The target was a bacterial RidA family protein: MAEQTKQVLDNIKSVLALAGCTMEDVVKTHVYVQDARDFGGFNAVYANYFPKDPPARTTAEARLMIDIKVEIEAIAYKPL

The starting binder was an antibody Fv, numbered sequentially along each chain: VH: QVQLVESGGGVVQPGGSLRLSCAASGFTFSDSYMHWVRQVPGKGLEWVAIIGDDGRFKYYADSVQGRFTISRDNSKKTLFLRMNSLRAEDTAVYYCAKDLGYYSYLAYWGQGTLVTVSS VL: DIQMTQSPSTLSASVGDRVTITCRASQGIYKYLAWYQQKPGKAPKLLIYKADTLQSGVPSRFSGSGSGTEFTLTITSLQPEDFATYYCQQILRGYTFGQGTKVEIK

Predicted complex (target, then binder):
């Protein structure tokens, strides 16, 4: 779980950077975990990416694709 | 300051039902993940359940899955545990606990309410 | 599931002693471990989280160390108020507690 969470959030960070955004511009996340037992491990890594004023977060247990433990979607807002 | 006060404990027969309440104050309840933990008198701690801040995410220990329901009312700042099909092994002190925001470490605990399941 | 095994189950010590309590996980849990203190008739109190981080208001004589499968709680100079039962908890997968270690007056 911890490694997949790190990879997903690093990928989000990289995609946001292409749009001129940082993780601080994120206002909402949607988190899907395959097994709710892994929530603690997910959450401990997630907290490192939003140490201050974390975005609103919806978390659900969901059946994901093979070998995937977590999926994360992010919505960023950066006014011009 | 964080305060958690459990209530609703008592004596109940095997197969019976009971609803525990936890009144919360001193923090933004609607932003917090909440847990139930129990302890058989003279024994160790057993984690029971977690509920997410909006009440949608829920997870239970295998020993209570299908019998217990965790819920919350954010407008009343109250956490609940509905216990059905109670067994003798459910006899314990039940604690309400708040974790460290997005961390699952149990920073704040109530004083507990005793549930006794006996005939 | 991840099992947590504490040692010793009971420990006798005197005021001023250095006390070490061990917690072993059945599989690697990185640093996703907490230590709690519980006195008779009271709720548990969080002492340490993330294996080695002191909770606010906890005296500096308490310390935690370890990662992976083996963790220690150390009290460098035992005080009268430290006679209690201590629990570890992993939070990586589920929320399993150790069975506890009772620290008693020698």
């Amino acid at each position: 779980m911890a490694e997949q969470t790190k990879q997903v959030l690093d990928n989000i960070k990289s995609v946001l950077a292409l749009a001129g955004c940082t993780m601080e511009d994120v206002v909402k996340t949607h988190v899907y975990v395959q097994d709710a037992r892994d929530f603690g491990g997910f959450n401990a890594v997630y907290a490192n990416y939003f140490p201050k004023d974390p975005p609103a977060r919806t978390t659900a247990e969901a059946r994901l694709m093979i070998d995937i433990k977590v999926e994360i979607e992010a919505i960023a807002y950066k006014p011009l | 300051q964080v305060q958690l006060v459990e209530s609703g404990g008592g004596v109940v027969q095997p197969g019976g039902s009971l609803r525990l309440s936890c009144a919360a104050s001193g923090f933004t309840f609607s932003d917090s993940y909440m847990h139930w933990v129990r302890q058989v008198p003279g024994k160790g701690l057993e984690w029971v359940a977690i509920i997410g801040d909006d009440g949608r995410f829920k997870y239970y220990a295998d020993s209570v899955q299908g019998r217990f329901t965790i819920s919350r009312d954010n407008s009343k700042k109250t956490l609940f545990l509905r216990m059905n099909s109670l067994r003798a092994e459910d006899t314990a002190v039940y604690y309400c606990a708040k974790d460290l925001g997005y961390y699952s470490y149990l920073a704040y605990w109530g004083q507990g309410t005793l549930v006794t399941v006996s005939s | 599931d991840i099992q947590m095994t504490q040692s010793p189950s009971t420990l006798s010590a005197s005021v001023g002693d250095r006390v070490t309590i061990t917690c072993r996980a059945s599989q690697g849990i990185y640093k996703y471990l907490a230590w709690y203190q519980q006195k008779p008739g009271k709720a548990p109190k969080l002492l340490i989280y993330k294996a080695d981080t002191l909770q606010s208001g906890v005296p500096s004589r308490f310390s935690g160390s370890g990662s992976g499968t083996e963790f220690t709680l150390t009290i460098t100079s035992l005080q009268p108020e430290d006679f209690a039962t201590y629990y570890c908890q992993q939070i990586l997968r589920g929320y399993t507690f150790g069975q506890g270690t009772k620290v008693e007056i020698k």

All structures and binding effects described here were computed, not measured.

The first candidate combined light Y30F and Y95A. Light Tyr30 had only grazed target Ala2 and Glu3, and light Tyr95 had been in equally faint contact with target Phe39 and Gly40. The bottom line on the pair was far poorer predicted binding. The complex could not be modelled with confidence, so there were no new contacts to interpret, and neither substitution could be blamed alone. The starting sequence remained the working design.

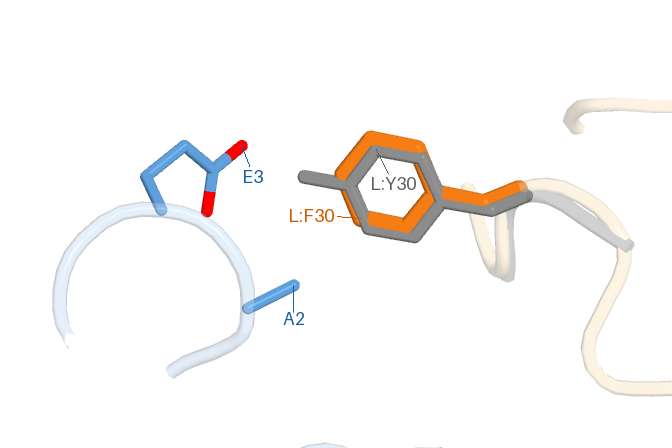
Light Y30F is shown near target Ala2 and Glu3, with the old side chain gray, the new one orange and the target's residues blue. Here and below, any dashes link polar atoms that lie close in one sampled model; the text follows the consensus of the predictions, so the two can differ.

The next candidate carried heavy Y102Q with light Y32F and G94L. Heavy Tyr102 had packed against target Ala47, Pro54 and Arg57, with hydrogen bonds from its backbone to target Asn43 and to the backbone of target Pro55. Light Tyr32 had rested on target Ala44, and light Gly94 had shared a backbone hydrogen bond with target Arg37. The trio was predicted to be favorable for binding and entered the working design.

Heavy Gln102 kept the Asn43 bond, gave up the tyrosine's other contacts and bonded to the backbone of target Phe50. Light Phe32 added contact with target Gly41, and light Leu94 added packing against Arg37. Elsewhere, heavy Ser104 gained a hydrogen bond to Asn43 and light Tyr30 settled against target Ala2, while Arg37 lost its hydrogen bond to heavy Tyr59 and its salt bridges to heavy Asp62 and light Asp1. The added nonpolar contact may have outweighed these losses, but no single substitution could take the credit.

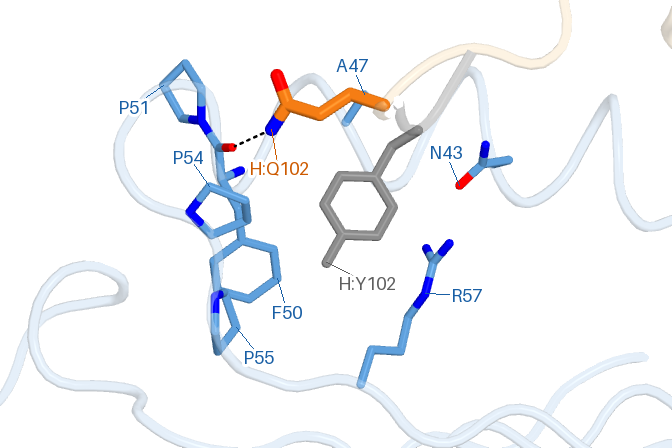
Heavy Y102Q is shown with target Asn43, Ala47, Phe50, Pro54, Pro55 and Arg57.

Heavy Y59L replaced a tyrosine that lay against target Ala36 and Arg37. Bearing this substitution, the binder was predicted to bind more strongly, and the leucine was carried forward. It touched the same two residues, so the contacts did not explain the gain. With the tyrosine's hydrogen bond already gone, a smaller, wholly nonpolar side chain may simply have fitted better.

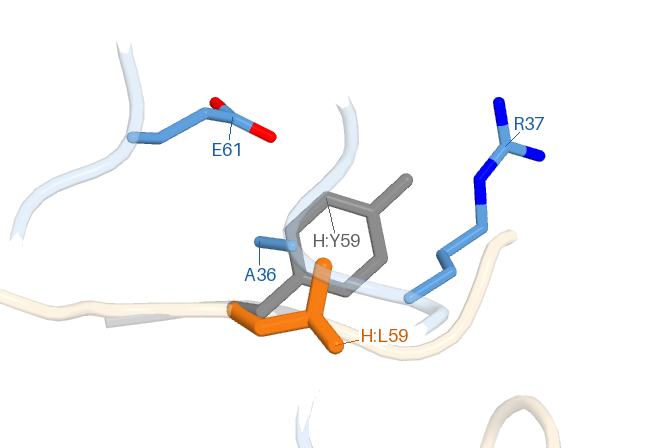
Heavy Y59L is shown with target Ala36, Arg37 and Glu61.

Heavy Y33L changed a CDR-H1 tyrosine that packed against target Phe39. The computed verdict was neutral for binding, and the working design kept its tyrosine. Leucine also reached Phe39, and light Tyr95 gained packing against target Gly40. This position apparently could serve the target's ring with either aromatic or aliphatic surface.

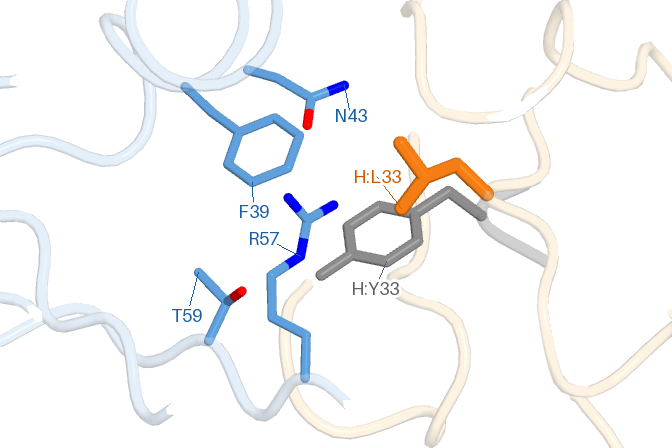
Heavy Y33L is shown with target Phe39, Asn43, Arg57 and Thr59.

Light L94Q altered the CDR-L3 leucine that held target Arg37 through packing and a backbone hydrogen bond. The variant's modelled grip on the target was looser than before, and it was set aside. Glutamine preserved both interactions, and light Tyr95 again met target Gly40, so no lost contact accounted for the result. A polar amide may have been a poorer partner than leucine for the arginine's hydrocarbon stem.

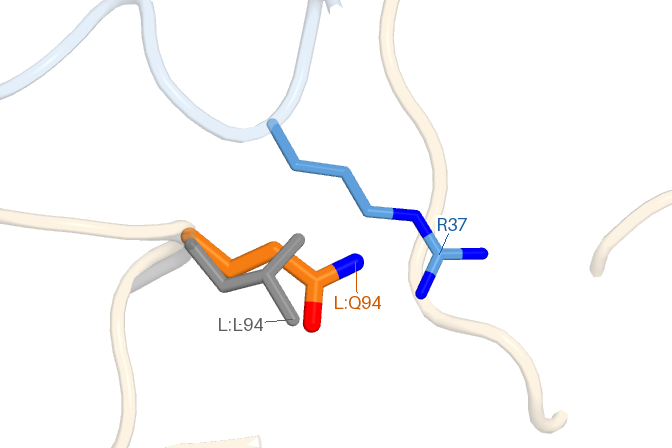
Light L94Q is shown beside target Arg37.

Light L94D put an acid in place of the same leucine against target Arg37. The bottom line was poorer predicted binding, so leucine stayed. Aspartate retained the backbone bond and the packing, and even formed a salt bridge with Arg37. A charged group must shed water to enter an interface, and the new bridge probably did not repay that cost. Together with the glutamine result, this suggested a preference for a nonpolar side chain.

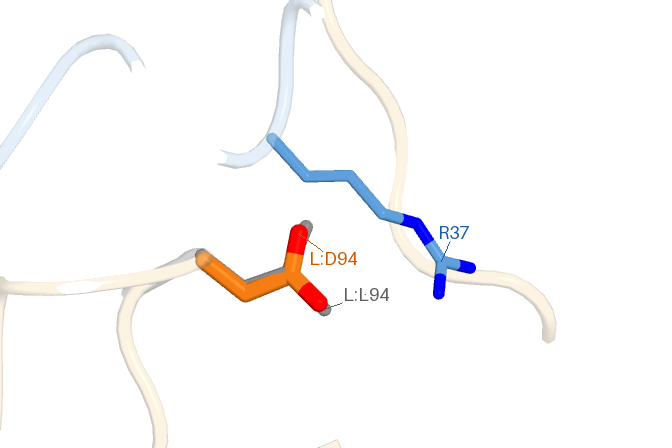
Light L94D is shown beside target Arg37.

Heavy S104K exchanged the CDR-H3 serine that hydrogen-bonded to target Asn43. It was computed to be unfavorable for binding and was dropped. Lysine lay against target Phe39 and Asn43, but it lost the hydrogen bond and brought its positive charge near target Arg57. The missing bond and the repulsion likely cost more than the packing returned.

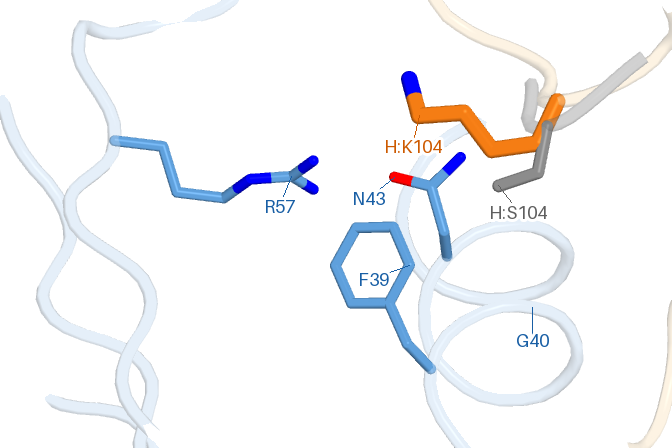
Heavy S104K is shown with target Phe39, Gly40, Asn43 and Arg57.

Light R93F replaced a CDR-L3 arginine that formed salt bridges with target Asp35 and Asp38 while lying against the like-charged target Arg37. With this substitution, the binder was expected to bind far less strongly, and the arginine was retained. Phenylalanine touched Arg37 and Asp38 but could offer neither aspartate a charge partner. Pairing with those acids seemed to matter much more than relieving the repulsion between the arginines.

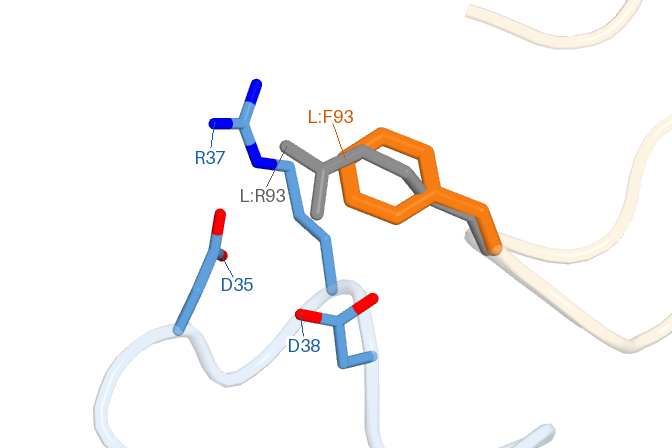
Light R93F is shown with target Asp35, Arg37 and Asp38.

Another candidate paired heavy Y33L with light L92D. Heavy Tyr33 had contacted target Phe39, and light Leu92 in CDR-L3 had bonded backbone to backbone with target Gly41. The predicted verdict was stabilizing for binding, and both substitutions joined the working design. Both contacts persisted, and light Tyr95 gained packing against target Gly40. Since Y33L alone had produced that same packing with a neutral outcome, the gain probably came from L92D, by itself or in concert with the leucine. The aspartate's contacts did not reveal why.

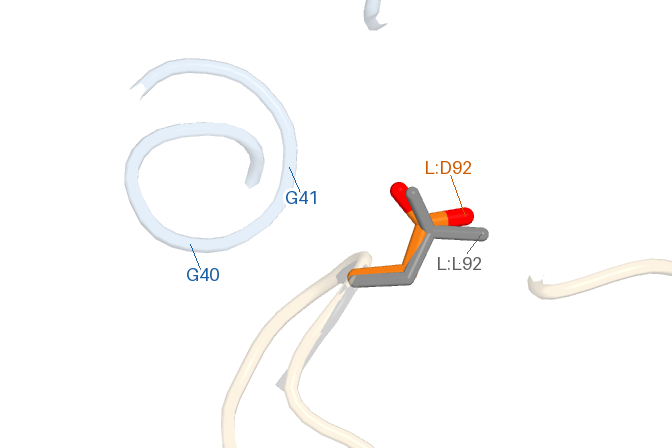
Light L92D is shown with target Gly40 and Gly41.

Light F32V and L94E were then tried together. Light Phe32 in CDR-L1 had covered target Ala2, Gly41 and Ala44, and light Leu94 had lain along target Arg37. This variant's predicted grip was looser than the working design's, and neither substitution was kept. Valine no longer reached Gly41, whereas glutamate maintained the Arg37 contacts.

The interface also shifted. Light Tyr30 gained contact with target Lys6 and Val45, and light Asp92 bonded to the backbone of target Met1, but heavy Leu33 and Ile50 came away from target Phe39, and heavy Leu59 from target Ala36. That lost hydrophobic packing was a plausible cause, as was another polar residue at light position 94, though the two substitutions' effects could not be separated.

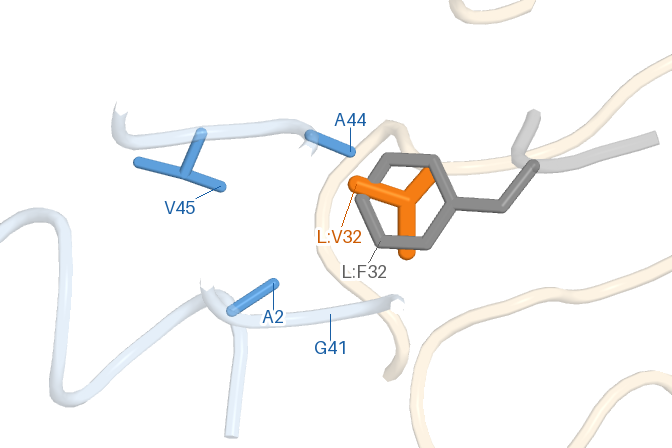
Light F32V is shown with target Ala2, Gly41, Ala44 and Val45.

Light Y95F removed the hydroxyl from a CDR-L3 tyrosine that sat against target Gly40. The bottom line was improved binding in the prediction, and the working design took up the phenylalanine. The ring stayed on Gly40, and heavy Phe57 gained contact with target Thr59. Because glycine has no side chain, a ring can lie close to its backbone, and losing a possibly unpartnered hydroxyl may have eased that fit.

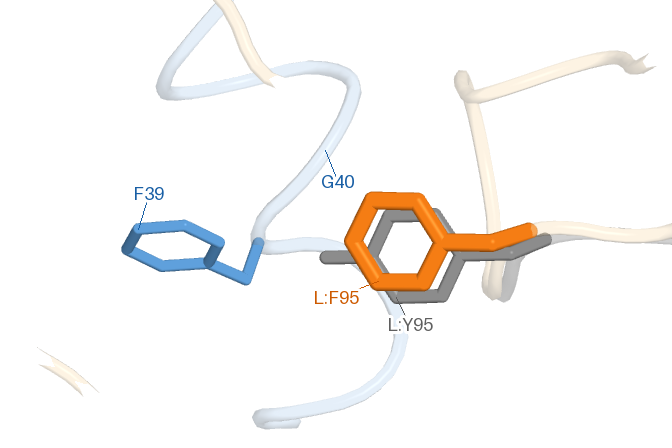
Light Y95F is shown with target Phe39 and Gly40.

Heavy S104D returned to the serine that hydrogen-bonded to target Asn43. It was predicted to be neutral for binding, so serine remained. Aspartate preserved the bond, while light Tyr30 lost a hydrogen bond to target Glu3. Set beside the lysine result, this suggested that the position suited a short polar side chain able to bond with Asn43.

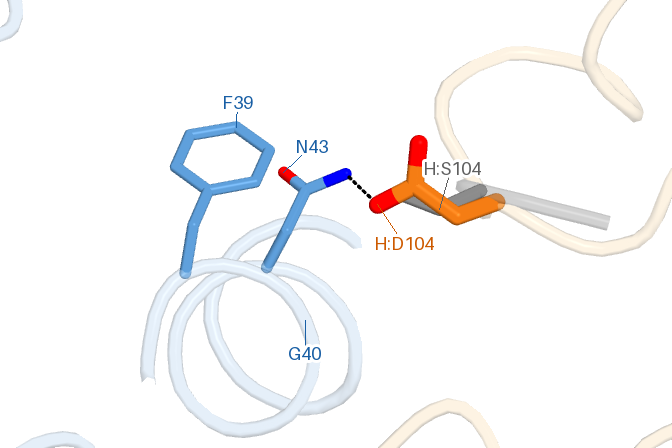
Heavy S104D is shown with target Phe39, Gly40 and Asn43.

Light F95R swapped the ring resting on target Gly40 for a flexible, charged side chain. Bearing it, the binder was modelled as binding far less strongly, and the candidate was discarded. Arginine found no lasting contact with the target. The likely cause was loss of the ring's packing, a reading consistent with the earlier candidate containing light Y95A.

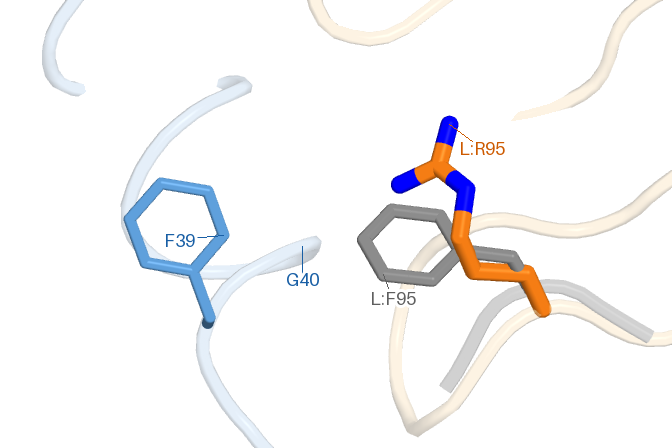
Light F95R is shown with target Phe39 and Gly40.

Heavy F57K changed a CDR-H2 phenylalanine nestled against target Ala36, Phe39 and Thr59. The computed verdict was strongly destabilizing for binding, and the working design was unchanged. Lysine merely brushed target Thr59 and Ala60, and heavy Ile50 also lost touch with Phe39. The ring appeared to hold together a hydrophobic cluster that a charged side chain could not sustain.

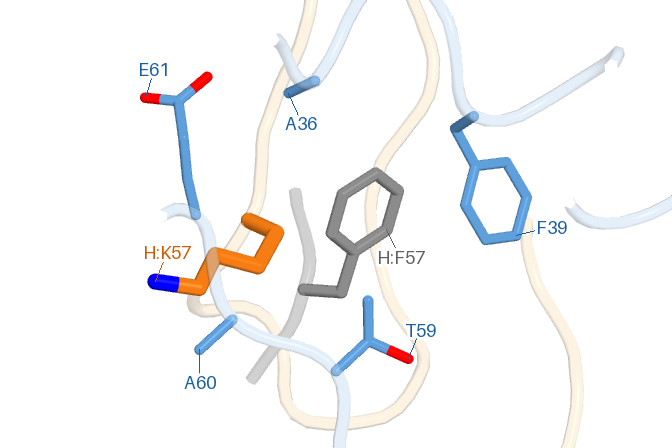
Heavy F57K is shown with target Ala36, Phe39, Thr59, Ala60 and Glu61.

Heavy D53N removed the charge from a CDR-H2 aspartate in marginal contact with target Arg57. The variant's predicted grip was about as tight as before, and it was not adopted. Asparagine made no consistent contact, which suggested that the aspartate had contributed little despite the opposite charge nearby.

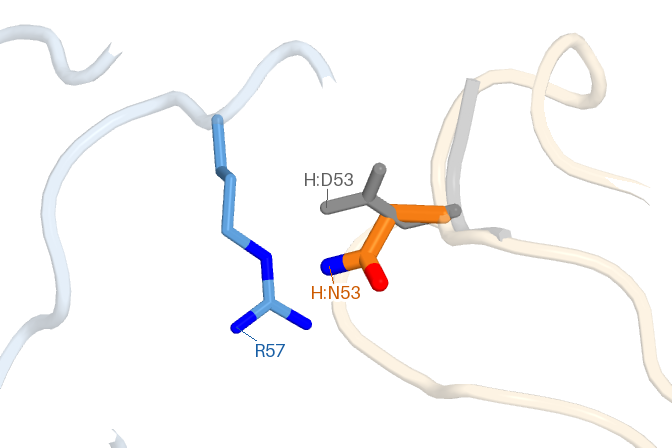
Heavy D53N is shown near target Arg57.

Heavy D31S, R56S and S104D made up the next candidate. Heavy Asp31 in CDR-H1 had had no stable partner on the target, heavy Arg56 in CDR-H2 had skimmed target Thr58, and heavy Ser104 had bonded to target Asn43. The bottom line was that predicted binding was essentially unaffected, and none was carried forward. Heavy Ser31 remained unengaged, heavy Ser56 skimmed target Thr59, and heavy Asp104 kept the Asn43 bond, while light Tyr30 again lost its bond to target Glu3. As S104D alone had been neutral, the other two positions were probably peripheral.

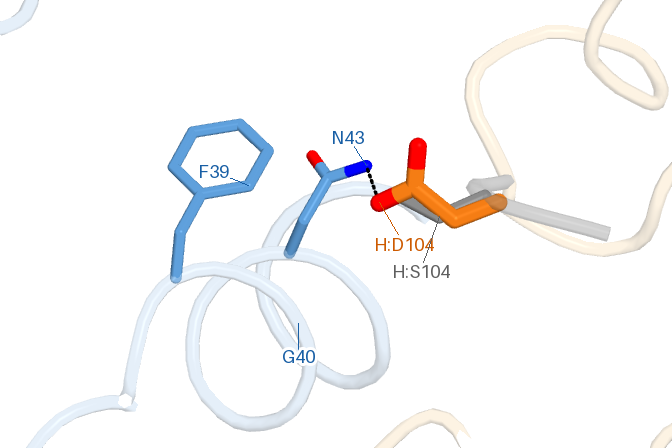
Heavy S104D is shown beside target Phe39, Gly40 and Asn43.

Heavy F57S placed a small polar residue where phenylalanine had met target Ala36, Phe39 and Thr59. It was predicted to be highly unfavorable for binding and was rejected. Serine hydrogen-bonded to the backbone of Thr59 but supplied none of the ring's packing. As with lysine, the missing hydrophobic surface was the likely reason.

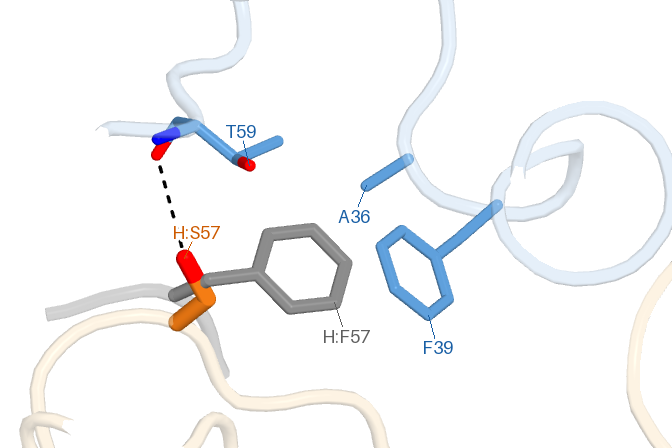
Heavy F57S is shown with target Ala36, Phe39 and Thr59.

The best design overall carried heavy Y33L, Y59L and Y102Q with light Y32F, L92D, G94L and Y95F. It had a confidently modelled interface and was predicted to bind far better than the starting antibody.

Its sequence was: VH: QVQLVESGGGVVQPGGSLRLSCAASGFTFSDSLMHWVRQVPGKGLEWVAIIGDDGRFKLYADSVQGRFTISRDNSKKTLFLRMNSLRAEDTAVYYCAKDLGQYSYLAYWGQGTLVTVSS VL: DIQMTQSPSTLSASVGDRVTITCRASQGIYKFLAWYQQKPGKAPKLLIYKADTLQSGVPSRFSGSGSGTEFTLTITSLQPEDFATYYCQQIDRLFTFGQGTKVEIK

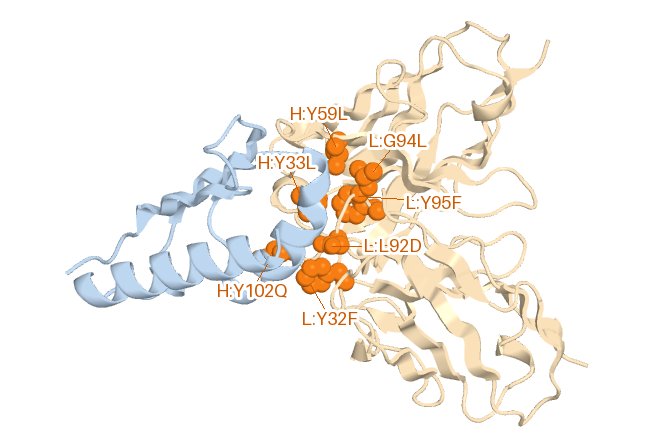
The whole final complex is shown with the target pale blue, the binder pale orange and the side chains that differ from the start as orange spheres.

Taken together, the predictions favored a binder that covered the target's stretch from Ala36 to Gly41 with nonpolar side chains. Phenylalanine was preferred at heavy 57, against target Ala36, Phe39 and Thr59, and at light 95, over target Gly40. Leucine suited heavy 59 and light 94 beside target Arg37. Heavy 33 accepted tyrosine or leucine, joining heavy Ile50 on Phe39, and light Phe32 extended the cover to target Ala2 and Ala44.

Among polar interactions, the predictions most clearly favored arginine at light 93, paired with target Asp35 and Asp38. A short hydrogen-bonding residue, serine or aspartate, suited heavy 104 opposite target Asn43, and the CDR-L3 backbone kept its bonds to target Arg37 and Gly41. Aspartate appeared helpful at light 92, while the individual contributions of heavy Gln102 and light Phe32 remained unresolved.

The changes to avoid, by these predictions, were removing the ring at heavy 57 or light 95, removing the positive charge at light 93, making light 94 polar or acidic, and placing lysine at heavy 104 near target Arg57. Where a new salt bridge or hydrogen bond came at the price of a well-placed hydrophobic side chain, as at light 94 and heavy 57, the predictions favored keeping the hydrophobic one.